Designing a minibinder against an M67 family peptidase

How does a small protein hold on to a surface where oily side chains lie right beside charged ones? Covering the oily groups is favorable, but covering a charge strips away its water, a cost that usually needs a polar partner to repay it. This was the problem posed by a site on an M67 family peptidase from Lachnospiraceae. Every structure here, and every gain, loss or tie in binding, was computed rather than measured.

The target sequence was: MIYIRYKEYCAILDYCKSQLPIEACGLLGGKKEEGNCYVEKVYFLSNVEKSRNHFSMIPREQFQAAKDMRRDGHELLGNFHSHPCGKPWPSREDKRLACDTNLIYFIISLMERENPQLKAYTYDQKKNAICEEFKVIK

The starting binder, 72 residues long, was: MSLKEQVKEARKKLEKLKENSKETELIEERKDFAEEILDFIETSDDLSDGTVLLLLKNVKEMLEFIKSKENQ

Predicted structure:
Amino acid sequence: MIYIRYKEYCAILDYCKSQLPIEACGLLGGKKEEGNCYVEKVYFLSNVEKSRNHFSMIPREQFQAAKDMRRDGHELLGNFHSHPCGKPWPSREDKRLACDTNLIYFIISLMERENPQLKAYTYDQKKNAICEEFKVIK
Amino acid sequence: MSLKEQVKEARKKLEKLKENSKETELIEERKDFAEEILDFIETSDDLSDGTVLLLLKNVKEMLEFIKSKENQ
Repeated sequence: MIYIRYKEYCAILDYCKSQLPIEACGLLGGKKEEGNCYVEKVYFLSNVEKSRNHFSMIPREQFQAAKDMRRDGHELLGNFHSHPCGKPWPSREDKRLACDTNLIYFIISLMERENPQLKAYTYDQKKNAICEEFKVIK
Repeated sequence: MSLKEQVKEARKKLEKLKENSKETELIEERKDFAEEILDFIETSDDLSDGTVLLLLKNVKEMLEFIKSKENQ
């Protein structure tokens, strides 16, 4: 099971809105315990593409996040990006770029600004996207 | 190939590229940064595979960029 605290969940949505009209992106650090994933820290990273339908994170920012995760005893759990004008489904490009079957890929749709939708995915070895359940906890 | 073997291969490629004559400031900065990342991976024995894969992907992309510019 994937667990996200309400504070982190809201912070991701707020950040994605603040980056409109470009795609927002970032990394998720935390812990795995007894088959569960606990998202404990969100890293909001710059999107070098400055695009509404593509994202690429700055290598230096990714490195700083990795160092911070190590310092906190966290591991990389996954990443997120937003679709400013699209549904919360992986695009063909998203599927092409997914290369780690152990990461959780979050997609936030802002197509309806008043009703943002967050979905979580993992990928199998054939790059099929599998929608995963997650729980927002207090 | 294991992630440890991939890290070793990336280090070998970086050292080979460093044997070439000095390049532009941008290329040398990329070599230094790639080395900084590899040093972090090699000296940290508690990184998850996901973290190593993330960092190694960036190193590989930088090394490909450097190699492409040395042929111009």

The binder's second helix laid Phe33, Glu36, Ile37 and Phe40 around the target's Phe63. The following loop ran past the target's Arg70 and Glu75, and the third helix brought Leu54, Leu55 and Asn58 against the site. Each variant was made from the running best, initially this design.

The first variant changed phenylalanine 33 to valine, serine 48 to asparagine and leucine 53 to isoleucine. With these in place, the binder was predicted to bind worse. Phe33 had rested on the target's Pro59, Arg60 and Phe63, whereas valine only grazed Arg60. Asn48 gained hydrogen bonds to the target's Glu75 and the backbone of Leu76, and Ile53 stayed against its Asp100. The new bonds may not have repaid the lost nonpolar cover.

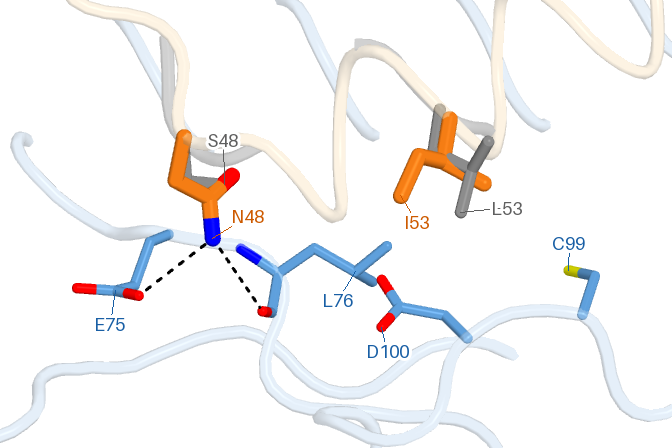
Serine 48 to asparagine and leucine 53 to isoleucine near target Glu75, Leu76 and Asp100, with old side chains gray, new ones orange and target residues blue. Each close-up shows one of several predicted models, with close polar atoms joined by dashes; the text goes by what most predictions agree on, which may be fewer bonds.

Glutamate 36 to leucine with leucine 54 to alanine came out far weaker than the running best in the prediction. Glu36 had formed a salt bridge with the target's Arg60, and Leu54 had lain against its Gln62 and Leu76. The variant could not be placed reliably on the target, so blaming the missing charge or the shortened side chain remained an inference.

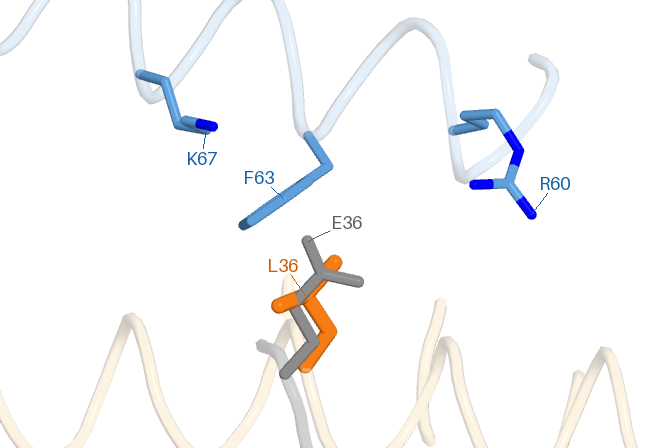
Glutamate 36 to leucine, with target Arg60, Phe63 and Lys67.

After phenylalanine 33 to tryptophan, leucine 53 to histidine and leucine 55 to isoleucine, the computed affinity was much lower. Tryptophan kept the target's Arg60 but lost Pro59 and Phe63, and the salt bridge from binder Glu36 disappeared. His53 only brushed the target, while Ile55 kept leucine's partners. The larger ring perhaps fitted poorly where phenylalanine had sat.

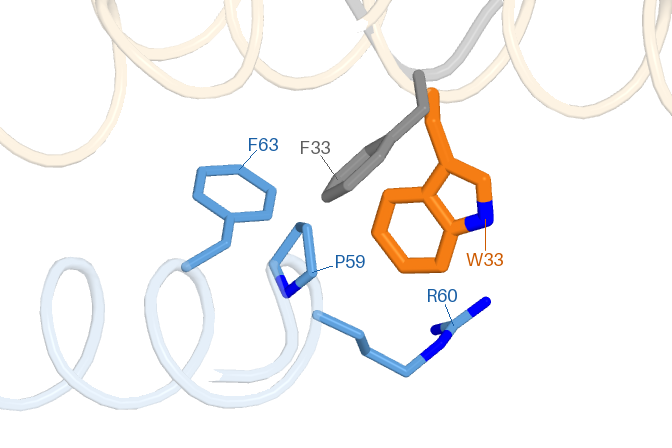
Phenylalanine 33 to tryptophan, with target Pro59, Arg60 and Phe63.

With phenylalanine 33 to tryptophan, phenylalanine 40 to aspartate and asparagine 58 to threonine, the binder was expected to bind far worse. No dependable complex emerged. Phe40 had spanned the target's Phe63, Lys67 and Arg70, and Asn58 had hydrogen-bonded to its Gln62. An aspartate may seem attractive near lysine and arginine, but it cannot cover their hydrocarbon stems as a ring does, which could have contributed.

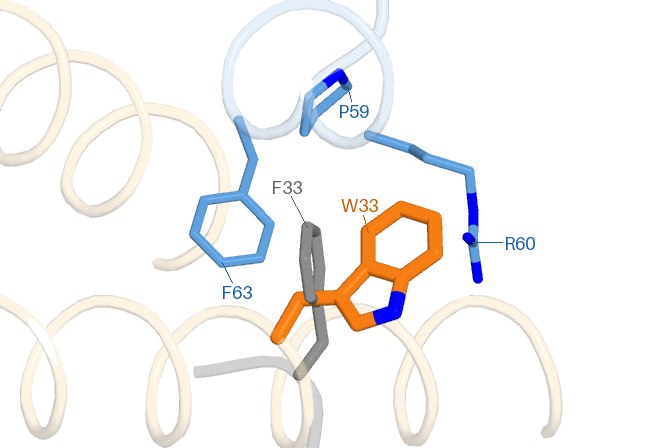
Phenylalanine 33 to tryptophan, beside target Pro59, Arg60 and Phe63.

Serine 48 to aspartate with leucine 55 to alanine was modelled as weaker than the running best. In the loop, Asp48 gained a hydrogen bond to the backbone of the target's Leu76 but put a negative charge beside its Glu75. Alanine gave up leucine's hold on the target's Phe63 and Ala66. Repulsion and lost packing were both plausible costs.

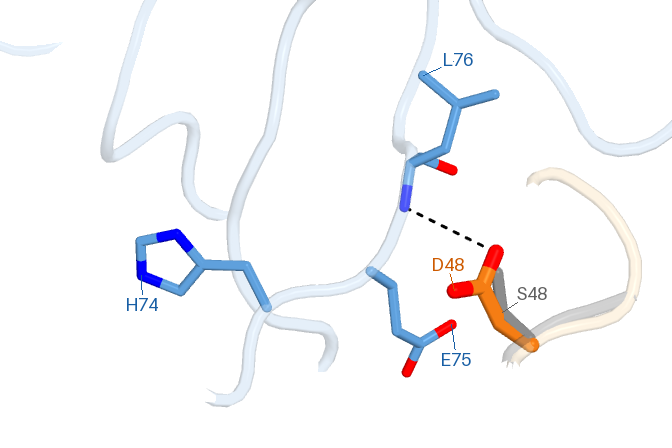
Serine 48 to aspartate, with target His74, Glu75 and Leu76.

After threonine 51 to serine, leucine 53 to isoleucine and leucine 54 to lysine, all in the third helix, the predicted affinity was much lower. Ser51 and Ile53 made only glancing contact. Lys54 still met the target's Gln62 and Leu76 and also reached its Leu27, but that put a charge among leucines with no salt bridge. Removing its water probably cost more than the extra reach returned.

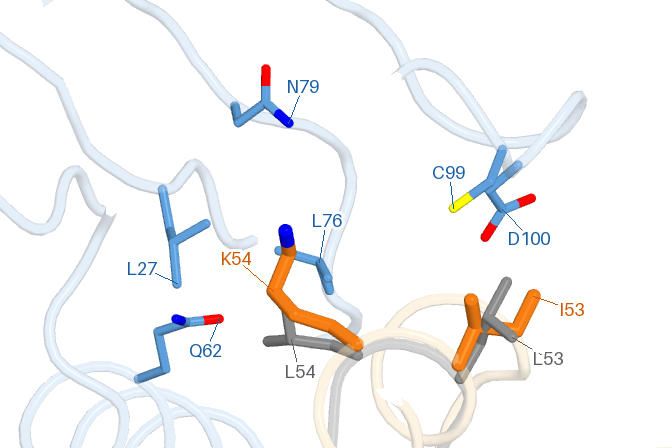
Leucine 54 to lysine and leucine 53 to isoleucine, with target Leu27, Gln62, Leu76 and Asp100.

With serine 48 to tyrosine, threonine 51 to methionine and asparagine 58 to threonine, the binder was predicted to bind about the same. Tyr48 added contact with the target's His74, and Met51 settled against its Ala66 and Met69. Meanwhile the target's Gln62 lost both its hydrogen bond from position 58 and its contact with binder Leu54. Gains and losses may have cancelled, and the starting design stayed.

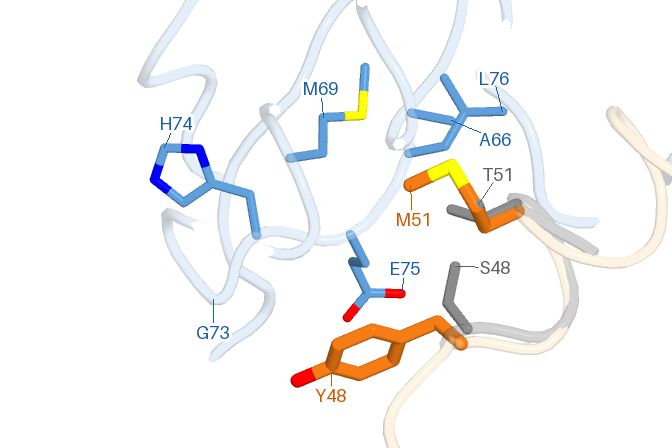
Threonine 51 to methionine and serine 48 to tyrosine, with target Ala66, Met69, His74 and Glu75.

Phenylalanine 40 to tyrosine with serine 48 to histidine was computed to be roughly equivalent to the running best, and was not kept. Tyrosine preserved the ring against the target's Phe63 and Lys67 and hydrogen-bonded to Arg70, although binder Ser44 no longer leaned on that arginine. His48 remained against the target's Glu75. Keeping an aromatic ring at position 40 apparently preserved what mattered there.

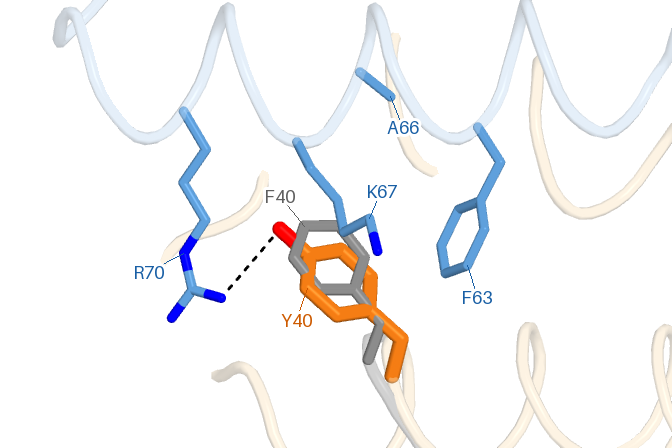
Phenylalanine 40 to tyrosine, with target Phe63, Lys67 and Arg70.

After glutamate 36 to phenylalanine and phenylalanine 40 to valine, the expected affinity was far lower. Both original residues had bordered the target's Phe63, and the mutations in effect moved a ring one turn along the helix while removing Arg60's salt-bridge partner. With no trustworthy bound structure, the cause was uncertain, but a ring at 36 did not seem to substitute for one at 40.

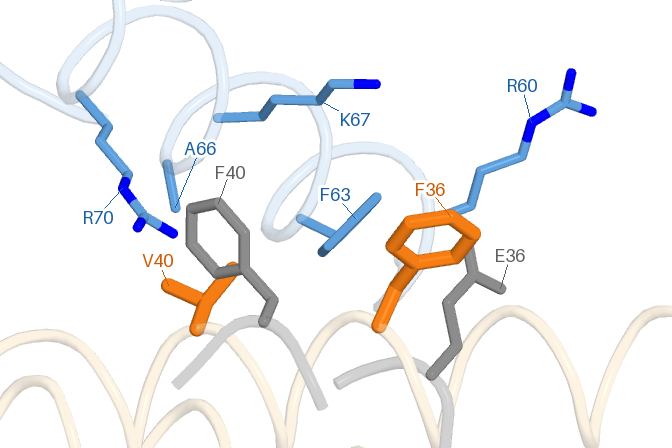
Glutamate 36 to phenylalanine and phenylalanine 40 to valine, with target Arg60, Phe63, Lys67 and Arg70.

With phenylalanine 33 to alanine, serine 44 to lysine and aspartate 46 to asparagine, the binder was modelled as binding worse. Alanine, like valine earlier, let go of the target's Pro59 and Phe63. The loop lost its salt bridge to the target's Arg70 and set a positive lysine beside it. Either change could have hurt, despite a new backbone hydrogen bond from binder Asp45 to that arginine.

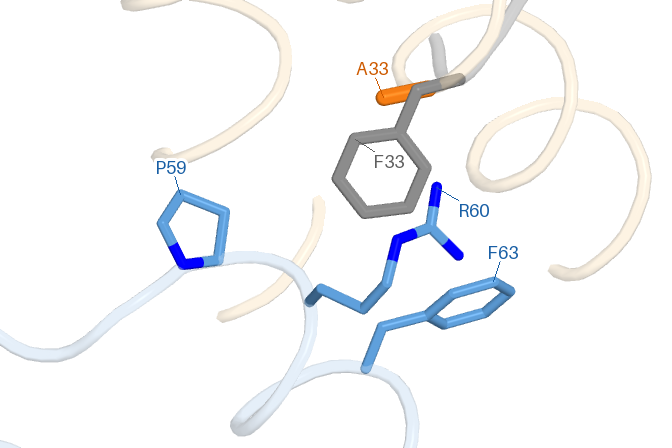
Phenylalanine 33 to alanine, with target Pro59, Arg60 and Phe63.

Leucine 17 to phenylalanine, glutamate 36 to aspartate and glycine 50 to serine together gave stronger predicted binding than the running best. Gly50, early in the third helix, had scarcely reached the target, but serine hydrogen-bonded to its Asp100 and touched Leu103. The shorter Asp36 stayed on the target's Phe63 while losing the Arg60 salt bridge, and Phe17, in the first helix, had no lasting contact. A small hydroxyl meeting a carboxylate was the most visible explanation, though it was never tested alone. This variant became the running best, and all three mutations were carried forward.

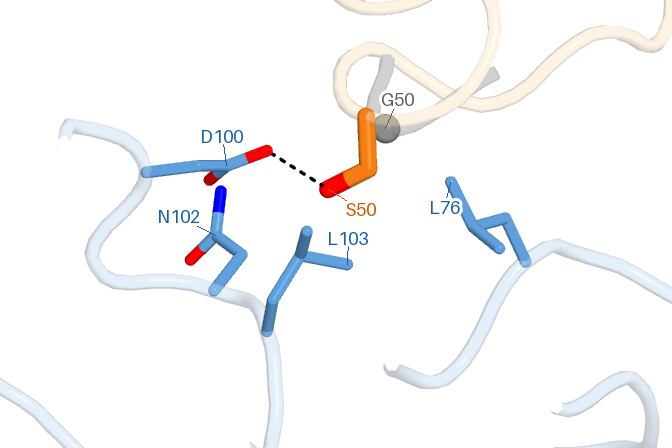
Glycine 50 to serine, with target Leu76, Asp100 and Leu103.

After leucine 54 to methionine, asparagine 58 to alanine and methionine 62 to leucine, the computed affinity was lower. Met54 kept leucine's partners and added the target's Leu27, while binder position 62 made no steady contact in either form. Ala58 still touched the target's Pro59 but could not hydrogen-bond to its Gln62. That loss may have mattered, although the earlier variant with Thr58 had absorbed it alongside new packing elsewhere.

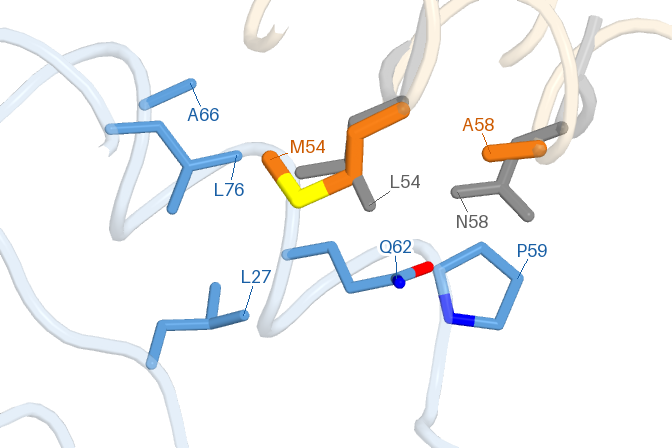
Leucine 54 to methionine and asparagine 58 to alanine, with target Leu27, Pro59, Gln62 and Leu76.

With serine 44 to tyrosine, serine 50 to tyrosine and leucine 55 to tryptophan, the binder was predicted to bind far worse. The serines had hydrogen-bonded to the target's Arg70 and Asp100, respectively, and Leu55 had fitted against its Phe63 and Ala66. Three bulky rings may have crowded the interface, but there was no credible docked arrangement in which to check.

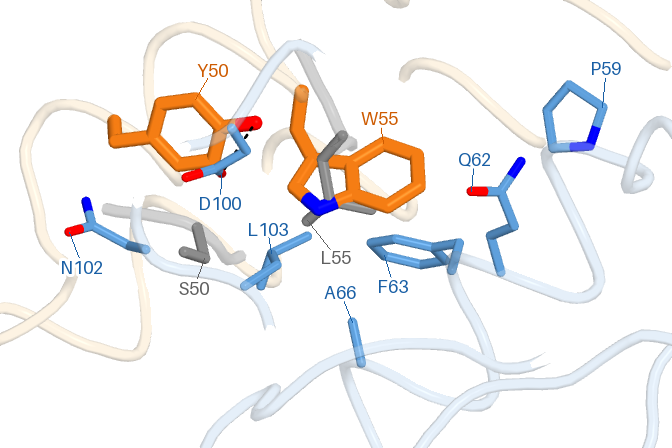
Leucine 55 to tryptophan and serine 50 to tyrosine, with target Phe63, Ala66, Asp100 and Leu103.

Aspartate 36 to threonine with isoleucine 37 to leucine was about level with the running best in modelled binding, and was not adopted. Both positions lay against the target's Phe63 before and after. Position 36 therefore seemed not to need a negative charge, and position 37 accepted another aliphatic side chain of the same size.

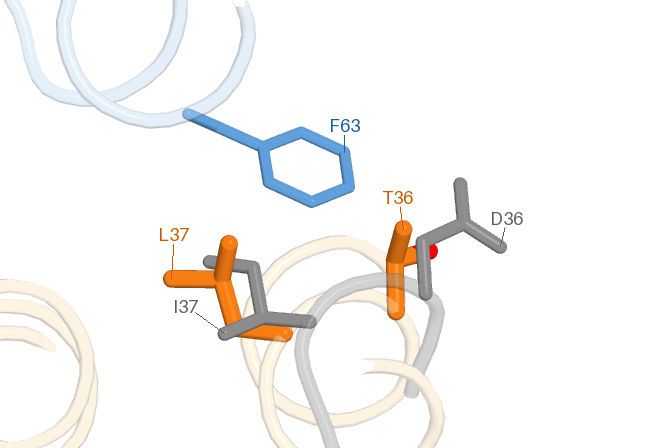
Isoleucine 37 to leucine and aspartate 36 to threonine, with target Phe63.

After phenylalanine 40 to tyrosine and leucine 54 to methionine, the expected affinity was essentially the same, and the running best stood. Tyr40 held the target's Phe63 and Lys67 but gave up Ala66 and Arg70, while Met54 extended to its Leu27. Methionine touched the same residues that lysine had at this position, supporting the idea that charge had been the trouble there.

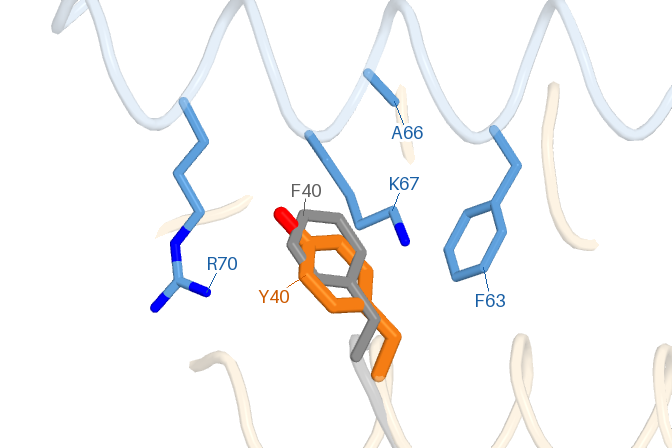
Phenylalanine 40 to tyrosine, with target Phe63, Ala66, Lys67 and Arg70.

With phenylalanine 33 to leucine and aspartate 46 to leucine, the binder was computed to bind about as well as before. Leu33 still covered the target's Pro59, Arg60 and Phe63, as valine and alanine had not. Leu46 forfeited the salt bridge to the target's Arg70, perhaps offset by a backbone hydrogen bond from binder Asp45. The variant was not taken forward.

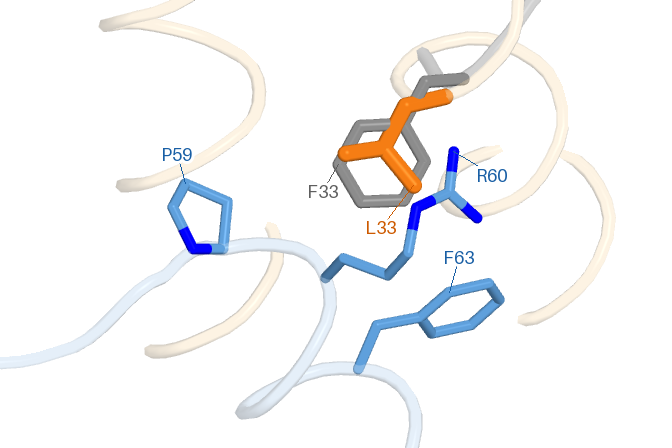
Phenylalanine 33 to leucine, with target Pro59, Arg60 and Phe63.

Leucine 53 to phenylalanine with leucine 55 to phenylalanine was predicted to be weaker than the running best. Both rings found more to touch, Phe53 at the target's Cys99 and Asp100, and Phe55 at its Gln62. Yet binder Leu47 came off the target's Arg70, and binder Leu54 came off its Leu76. The added bulk may have pried neighboring contacts apart.

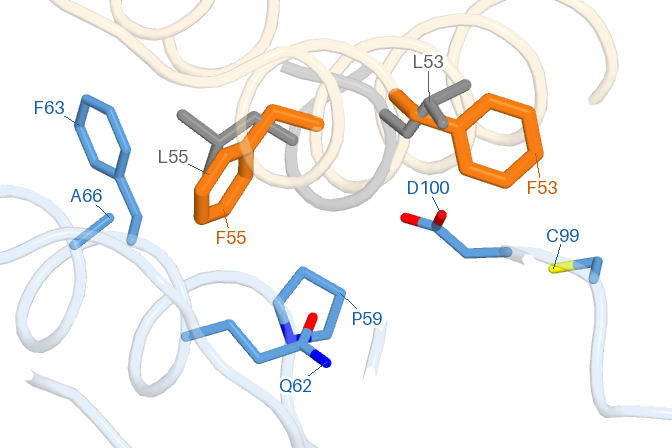
Leucine 55 to phenylalanine and leucine 53 to phenylalanine, with target Gln62, Phe63, Cys99 and Asp100.

After phenylalanine 33 to leucine, aspartate 39 to threonine and serine 48 to threonine, the modelled affinity was about the same, leaving the running best in place. Leu33 met the target's Pro59 and Arg60, though not Phe63 this time. Position 39, in the second helix, made no persistent contact, and Thr48 sat on the target's Glu75 as serine had.

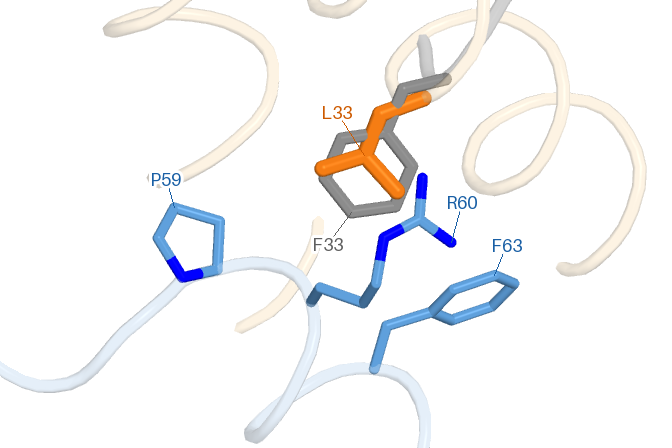
Phenylalanine 33 to leucine, beside target Pro59, Arg60 and Phe63.

With serine 21 to glycine and phenylalanine 33 to leucine, the binder was predicted to bind better, and both mutations were kept. Leu33 had the same target partners as phenylalanine, namely Pro59, Arg60 and Phe63, and loop position 21 had no steady ones, so the contacts did not explain the gain. Because Leu33 had twice appeared in neutral variants, glycine may have helped by easing a turn in the binder, but neither mutation was tested alone.

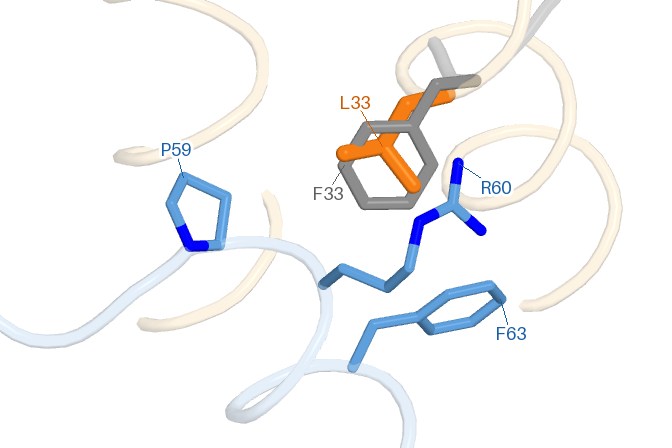
Phenylalanine 33 to leucine, shown with target Pro59, Arg60 and Phe63.

That variant was the best overall, with far better predicted binding than the start. It carried leucine 17 to phenylalanine, serine 21 to glycine, phenylalanine 33 to leucine, glutamate 36 to aspartate and glycine 50 to serine.

Its sequence was: MSLKEQVKEARKKLEKFKENGKETELIEERKDLAEDILDFIETSDDLSDSTVLLLLKNVKEMLEFIKSKENQ

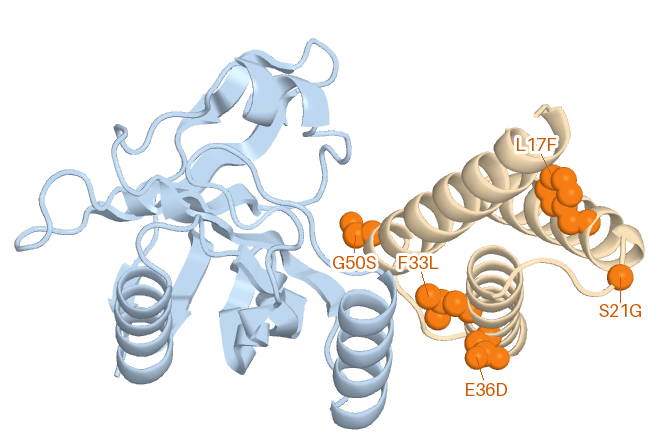
The final complex, with the target pale blue, the binder pale orange and the side chains that differ from the start as orange spheres.

So what did this target want? Mutations always came in groups, so the lessons were inferences. The predictions favored a close-fitting nonpolar surround for the target's Phe63, built from leucine or phenylalanine at binder position 33, isoleucine or leucine at 37, phenylalanine or tyrosine at 40, and leucine at 55. Leucine or methionine at 54 suited the patch by the target's Leu76. Around that core they favored small hydrogen-bonding groups, with serine at 50 for the target's Asp100 and asparagine at 58 for its Gln62. The salt bridges from binder positions 36 and 46 appeared dispensable, and 48 accepted several uncharged side chains.

The predictions went against variants that put very small side chains at binder positions 33, 54 or 55, removed the ring at 40, or introduced tryptophan at 33 or bulky rings at 50 and 55. They also disfavored those with an unpaired charge at 54, or with like charges beside the target's Arg70 and Glu75.